User: The target is YtrA, an HTH-type transcriptional repressor from Corynebacterium.
Target sequence: MLVLIDPQDPQPIYEQIAAQIERQIRKGPVTPGQRLPAATELAASLSLNRNTVLQAYRLLRDRGLVELRRGRGAVALAPPEPATDQEVQRSVQALIDAAQRHRLSLADVTKLLSQGGLQ
Starting antibody Fv, heavy chain (HC) and light chain (LC): VH: QVQLQESGPGLVKPSQTLSLTCTVSGGSLTDYDYAWSWIRQPPGKGLEWIGVIDFDGYTYYSPSLKSRVSISWDTSKNQFSLKLSSVTPADTAVYYCARMRTQDTSVYIDYWGQGTMVTVSS VL: QSALTQPPSVSGTPGQSVTISCAGANNNSGSLYYVSWYQQLPGTAPKLMIYKDSERPSGIPDRFSGSKSGNTASLTISGLQAEDEADYYCASVTGTDRYVFGTGTKLTVL

Structure prediction before any mutation:
Amino acid sequence: MLVLIDPQDPQPIYEQIAAQIERQIRKGPVTPGQRLPAATELAASLSLNRNTVLQAYRLLRDRGLVELRRGRGAVALAPPEPATDQEVQRSVQALIDAAQRHRLSLADVTKLLSQGGLQ
Amino acid sequence: QVQLQESGPGLVKPSQTLSLTCTVSGGSLTDYDYAWSWIRQPPGKGLEWIGVIDFDGYTYYSPSLKSRVSISWDTSKNQFSLKLSSVTPADTAVYYCARMRTQDTSVYIDYWGQGTMVTVSS
Amino acid sequence: QSALTQPPSVSGTPGQSVTISCAGANNNSGSLYYVSWYQQLPGTAPKLMIYKDSERPSGIPDRFSGSKSGNTASLTISGLQAEDEADYYCASVTGTDRYVFGTGTKLTVL
């Protein structure tokens, strides 16, 4: 797992670490159930304070990408769909449900969306 | 067994862009275990890491060179390339392409190309 | 770019053991982590000799050994041979320069 930081980058170091690990979880090399390196080990490899790596791991946990296990470190999870896709999908389903209850056709819904300002 | 071969012009004028290509055989650029790197060595001097392109096309550059360097690839030709802009005579070096192994927290180069000399001269 | 510190040169006679050191230049960050070593024979590309501090790739003789203690890694060449005359570089990931080579050591076999 390639993680390389640049302290001259304006992005905070813990965000650099989190983004690079997230990419590898989403792209597949880091699989669900796989253990990430211990925070002390990764911190040593990058010449960082352990707390900076823990901050990155907590950010990954808050995004649903890892689980933090006492004594076992961080374990990768199946990545969630991006939040924007989930929000849009839920809203589309709610619209479909309402349209079905009121017996609206696709053309009726398309007209409503246009009238509402969708271009 | 993987093999790497550098190609490109041996002479570049100051202020121009240095452009090199590495052709890889016996392996895939998209293998999860590897990343693909450029290193240079000025005549009579030590090795300097330039940067790397990872299995998915994500790039990392040496902080000292990042403003002038670009690494890209063409996975259909199994080739990756270096561009270094605004060159000066200080950029005269032997340029190597290499494979980095990245499977765990260790990172090291397991195969090197033979190197190609690039001279920057007016 | 910060380099890892190596002695500029070492020498030995055939059959002797020599040791080449590699130290992190910035001691504020603590120990080196997973060091690799490369041999560069005159006029050739570097070749991997040691990875992960002490592991030898297939085909590297066991007279080449690596070790690490704290912020210093070492390459030891026992049973020195004339063909060992080369430049030697260590390398590691660092927090300041991503991937970094040592300054290099010229080994002379007398």
Everything here, structures and outcomes alike, is computed by a model that scores the interface; nothing has been measured. Take the starting design as the baseline, with residues numbered sequentially along each chain. Does the HC Tyr58→Gln mutant bind better or worse than that?

Reply: Much worse, by prediction. In the baseline, HC Tyr58 sits in CDR-H2 with its ring against target Arg23. With Gln there, the model no longer settles on a reliable placement, so no new contacts can be read. A likely reason is that Gln lacks the broad aromatic face that Tyr lays against the arginine.

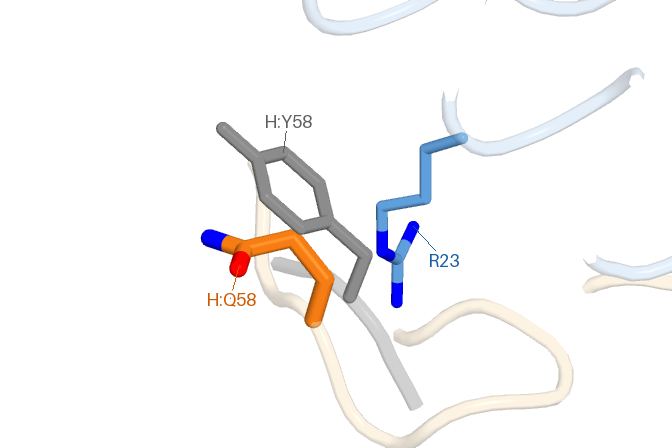
HC Tyr58→Gln beside target Arg23, with the old side chain in gray, the new one in orange and the target in blue. Each close-up shows one of several predicted models, with close polar atoms joined by dashes; a bond that most other predictions lack is treated as absent in the text.

User: Staying in CDR-H2, is HC Tyr60→Trp tolerated without loss of affinity?

Reply: No, predicted affinity drops. HC Tyr60 touches target Leu2, Leu4 and Gln20, and it also hydrogen-bonds to Gln20, Arg23 and the backbone of Leu2. Trp keeps the three packing contacts but none of the hydrogen bonds. The loss of Tyr's hydroxyl probably matters here, since bulk alone is well preserved. Some neighboring contacts shift too, including the loss of HC Trp49 against Leu4.

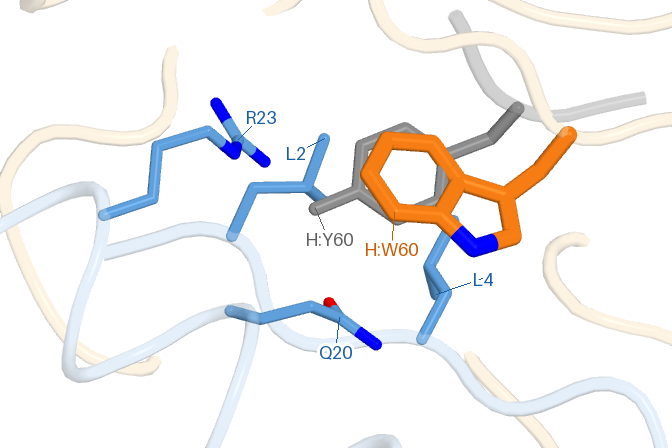
HC Tyr60→Trp, shown with target residues Leu2, Leu4, Gln20 and Arg23.

User: Describe the change in predicted affinity resulting from HC Asp56→Gln.

Reply: Predicted affinity falls sharply. HC Asp56, also in CDR-H2, forms a salt bridge with target Arg23 and packs against it. Gln is polar but uncharged, so it cannot form that salt bridge, which is the probable cause. The mutant has no dependable modelled pose from which to read replacement contacts.

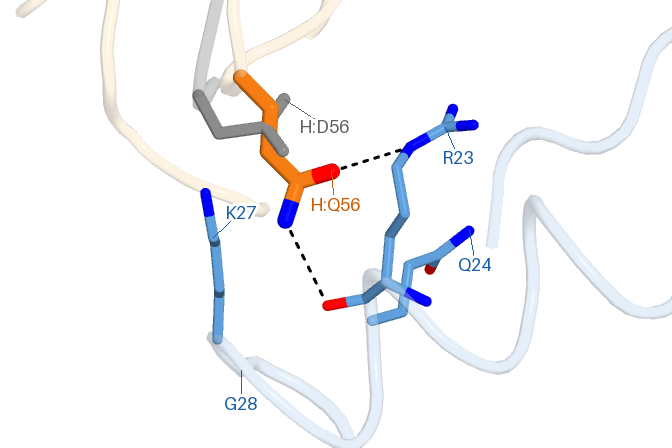
HC Asp56→Gln, shown with target residues Arg23, Gln24, Lys27 and Gly28.

User: Then keep the negative charge. If HC Asp56→Glu were made, would you call the result a stronger or weaker binder?

Reply: Weaker, and by a wide margin, according to the prediction. Glu could in principle still pair with target Arg23, yet the model again finds no placement it trusts. Glu is one carbon longer than Asp, so side-chain length may matter here as well as charge.

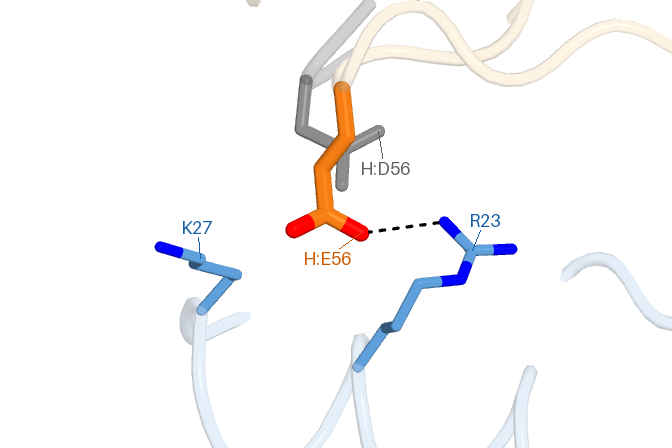
HC Asp56→Glu, shown with target residues Arg23 and Lys27.

User: Moving to CDR-H1, does the HC Tyr32→Arg mutant bind better or worse than the baseline?

Reply: Worse, the model predicts. HC Tyr32 rests on target Gly28 and Pro29; Arg keeps the glycine contact and loses the proline. A flat aromatic ring generally suits proline better than a flexible, charged chain does, which may explain the drop. A new contact between LC Arg98 and target Asp6 doesn't make up for it.

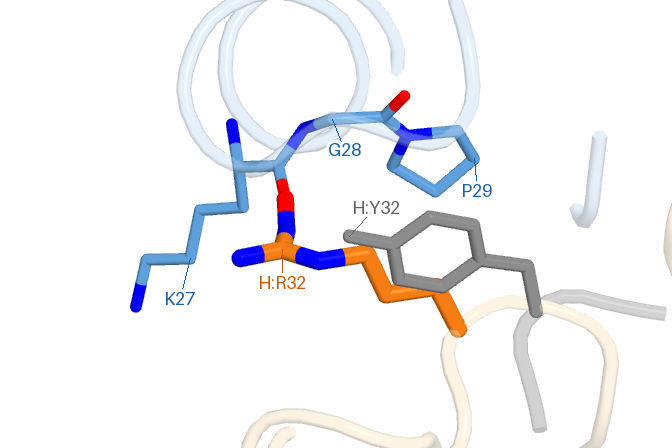
HC Tyr32→Arg, shown with target residues Lys27, Gly28 and Pro29.

User: Is HC Val107→Phe, in CDR-H3, tolerated without loss of affinity?

Reply: No, the mutant is predicted to bind less well. HC Val107 packs on target Leu2, while Phe reaches Met1, Leu2 and Leu4. That looks like a gain, but HC Trp49 loses its contact with Leu4, and LC Arg98 loses its hydrogen bond to the Leu4 backbone. Perhaps the larger ring crowds its neighbors around Leu4.

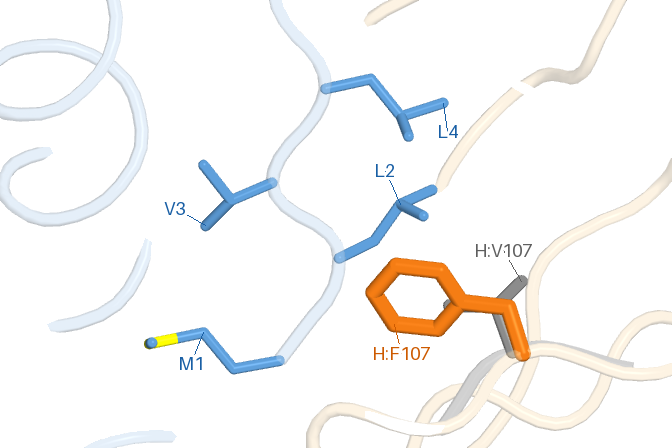
HC Val107→Phe, shown with target residues Met1, Leu2, Val3 and Leu4.

User: Back at HC position 58, describe the change in predicted affinity resulting from Tyr58→His.

Reply: Predicted affinity falls steeply, as it does with Gln. His is aromatic, but its ring is smaller than Tyr's and carries no hydroxyl, so some aromatic character alone seems not to be enough beside target Arg23. The modelled pose is again too uncertain to show what His touches.

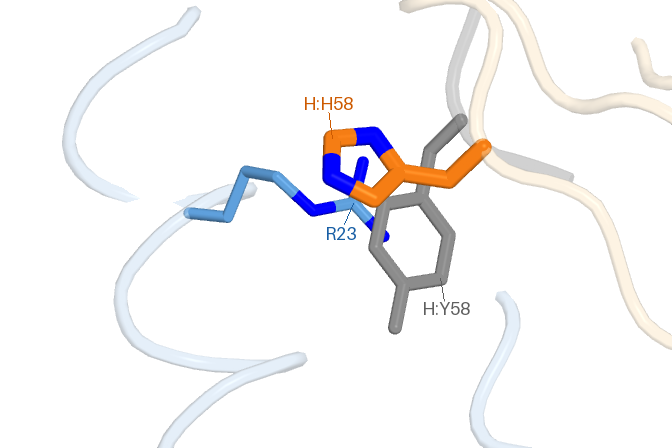
HC Tyr58→His beside target Arg23.

User: If HC Thr102→Val were made in CDR-H3, would you call the result a stronger or weaker binder?

Reply: Stronger, by prediction. HC Thr102 packs on target Leu2 and shares a backbone-to-backbone hydrogen bond with Met1. In the mutant that hydrogen bond is no longer seen, but Val packs on both Met1 and Leu2. Swapping a hydroxyl for a methyl plausibly suits these two nonpolar side chains. HC Phe55 also gains a contact with Gln24. This substitution is carried forward, so the baseline now has Val102.

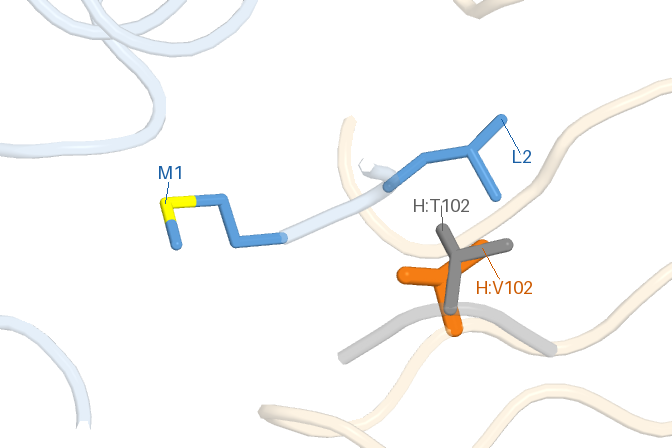
HC Thr102→Val, shown with target residues Met1 and Leu2.

User: With that baseline, does HC Val102→Asp bind better or worse?

Reply: Far worse, in the model's estimate. Val102 lies against target Met1 and Leu2, and Asp would place a negative charge beside those same greasy side chains. The cost of burying that charge is the likely problem. No trustworthy pose emerges for the mutant.

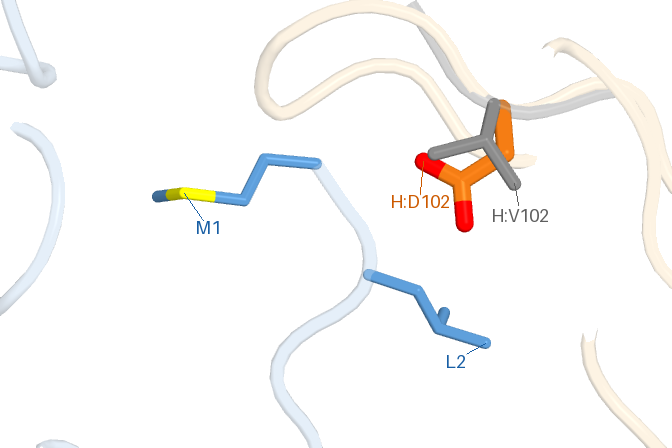
HC Val102→Asp beside target Met1 and Leu2, with the mutant laid onto the earlier design's pose.

User: Is HC Phe55→Gly, in CDR-H2, tolerated without loss of affinity?

Reply: No, the predicted loss is large. HC Phe55 packs on target Gln24, Lys27 and Pro29. Gly has no side chain to cover them and keeps no steady contact. Nearby, HC Asp54 also loses its packing on Leu2, and HC Asp56 its packing on Arg23. The missing aromatic bulk is the simplest explanation.

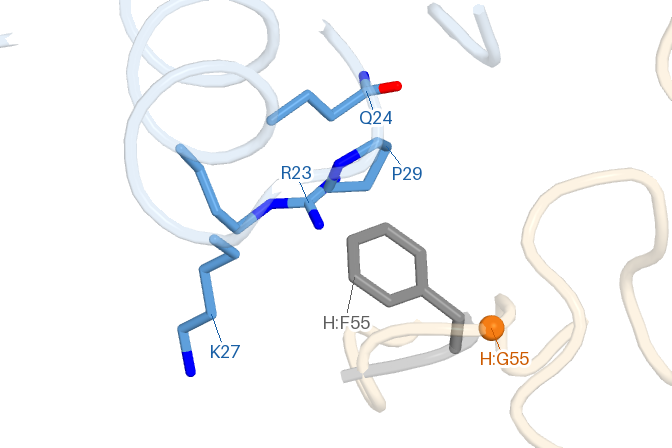
HC Phe55→Gly, shown with target residues Arg23, Gln24, Lys27 and Pro29.

User: On the light chain, describe the change in predicted affinity resulting from LC Gly95→Ser.

Reply: Predicted affinity holds steady. LC Gly95, in CDR-L3, makes a backbone-to-backbone hydrogen bond with target Leu46. Ser gives that up and packs on Ser47 instead. Elsewhere, HC Thr105 gains packing on Glu41 while LC Tyr33 loses it, so the changes may roughly cancel. The baseline keeps Gly95.

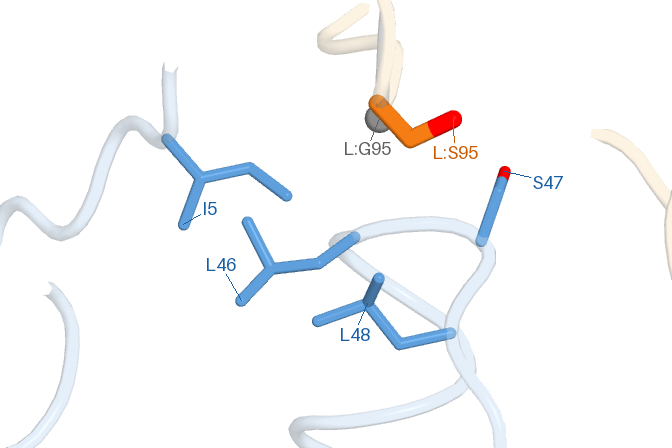
LC Gly95→Ser, shown with target residues Ile5, Leu46, Ser47 and Leu48.

User: If HC Asp104→Phe were made in CDR-H3, would you call the result a stronger or weaker binder?

Reply: Much weaker, by prediction. The one contact seen for HC Asp104 is a backbone-to-backbone hydrogen bond with target Met1, which does not involve its side chain. The contacts therefore don't explain why Phe costs so much, and the mutant's uncertain pose offers no further clue.

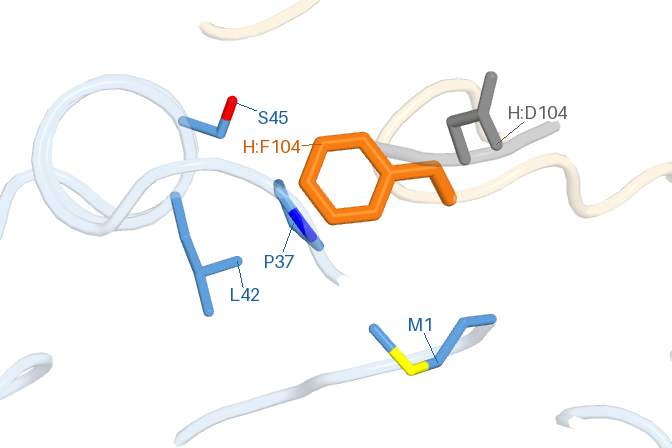
HC Asp104→Phe, shown with target residues Met1, Pro37, Leu42 and Ser45.

User: Does the LC Arg98→Met mutant, in CDR-L3, bind better or worse than the baseline?

Reply: Better, the model predicts. LC Arg98 packs on target Leu4 and Ile5 and hydrogen-bonds to their backbones. Met gives up those hydrogen bonds but packs on Leu4, Ile5 and Asp6. An uncharged, flexible side chain probably suits the nonpolar Leu4 and Ile5 better. HC Tyr58 and HC Tyr60 also each gain a hydrogen bond to Gln20. Met98 joins Val102 in the baseline.

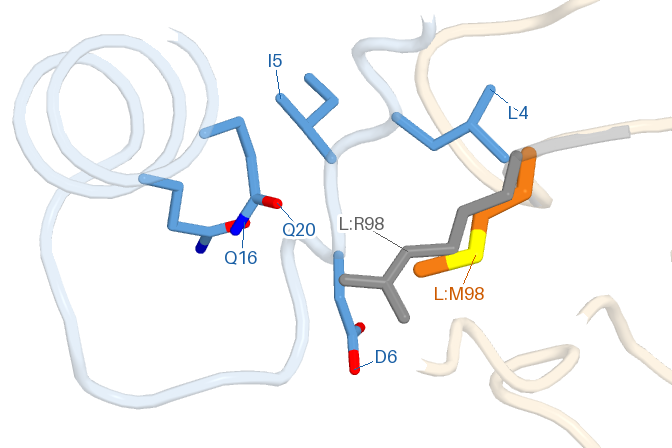
LC Arg98→Met, shown with target residues Leu4, Ile5, Asp6, Gln16 and Gln20.

User: Now back to HC position 104: is Asp104→Glu tolerated without loss of affinity?

Reply: Yes, with predicted affinity about unchanged. The backbone hydrogen bond to target Met1 survives. Glu does bring its negative charge close to target Glu41, which is normally unfavorable, but any penalty appears small. Asp104 stays in the baseline.

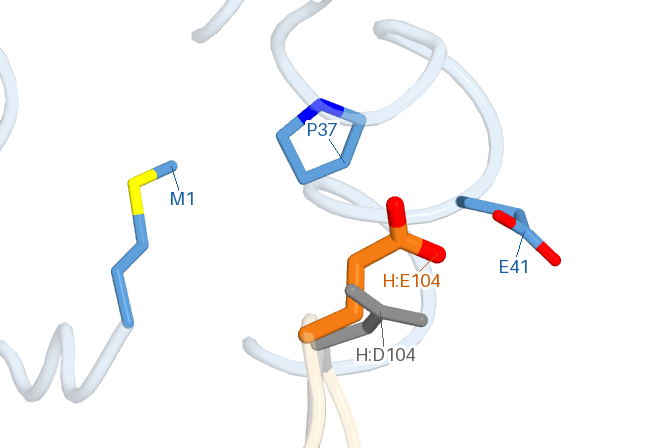
HC Asp104→Glu, shown with target residues Met1, Pro37 and Glu41.

User: Describe the change in predicted affinity resulting from HC Val52→Leu in CDR-H2.

Reply: Predicted affinity falls. Both Val and Leu only graze target Leu2 and Leu4, so the direct contacts don't account for it. The differences lie around them: HC Trp49 loses Leu4, HC Asp54 loses its packing on Leu2, and HC Tyr58 loses its hydrogen bond to Gln20. The extra bulk may disturb these neighbors.

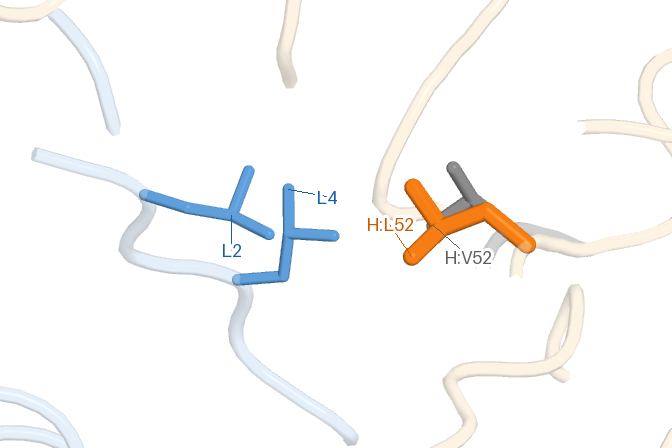
HC Val52→Leu, shown with target residues Leu2 and Leu4.

User: And if HC Thr105→Glu were made in CDR-H3, would the result be a stronger or weaker binder?

Reply: Far weaker, by prediction. HC Thr105 packs on target Pro37 and Leu42. Glu keeps only Pro37 and sits close to Glu41, where two negative charges likely repel. Other contacts go as well: HC Asp104's backbone hydrogen bond with Met1, LC Tyr33's hydrogen bond to Glu41, and HC Pro63's packing on Asp6.

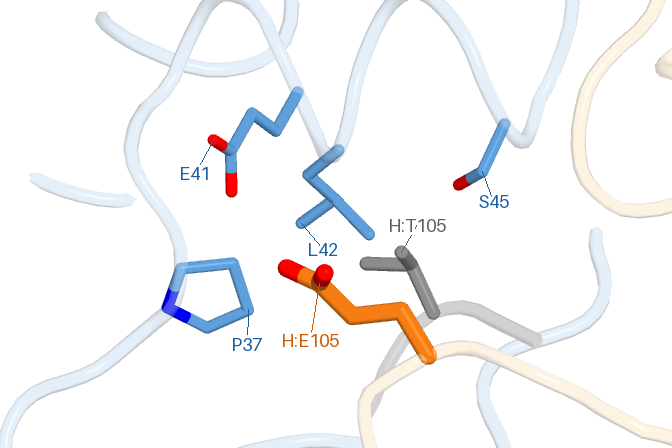
HC Thr105→Glu, shown with target residues Pro37, Glu41, Leu42 and Ser45.

User: Which design stands at the end, and how does it compare with the start?

Reply: The one with two substitutions, HC Thr102→Val and LC Arg98→Met. It is predicted to bind far better than the starting design, and its modelled interface is confident.
Final design: VH: QVQLQESGPGLVKPSQTLSLTCTVSGGSLTDYDYAWSWIRQPPGKGLEWIGVIDFDGYTYYSPSLKSRVSISWDTSKNQFSLKLSSVTPADTAVYYCARMRVQDTSVYIDYWGQGTMVTVSS VL: QSALTQPPSVSGTPGQSVTISCAGANNNSGSLYYVSWYQQLPGTAPKLMIYKDSERPSGIPDRFSGSKSGNTASLTISGLQAEDEADYYCASVTGTDMYVFGTGTKLTVL

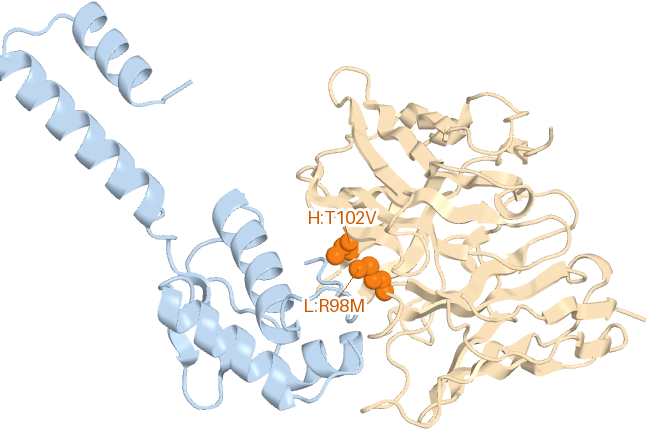
The whole final complex, with the target in pale blue, the binder in pale orange and the side chains that differ from the start as orange spheres.

User: So what does this target want from a binder?

Reply: The predictions favor a binder that treats the target's surface as two kinds of ground.

The first is the nonpolar stretch from Met1 to Ile5. It favors uncharged side chains of fitting size: Val at HC 102 and Met at LC 98. Asp at HC 102 is heavily penalized. More bulk is not automatically better, since Phe at HC 107 and Leu at HC 52 both lose ground.

The second is the polar, basic helix face around Gln20, Arg23 and Lys27, which runs on to Pro29. Here the predictions favor Tyr at HC 58 over Gln or His, and Tyr at HC 60 over Trp. Asp does best at HC 56, where neither Gln nor the longer Glu replaces it. Phe at HC 55 supplies bulk that Gly cannot, and Tyr at HC 32 does better than Arg against Gly28 and Pro29.

Near Glu41, avoid adding negative charge at HC 105, where a small Thr is favored. HC 104 accepts Asp or Glu but not Phe, for reasons the contacts leave open. LC 95 tolerates Gly or Ser equally.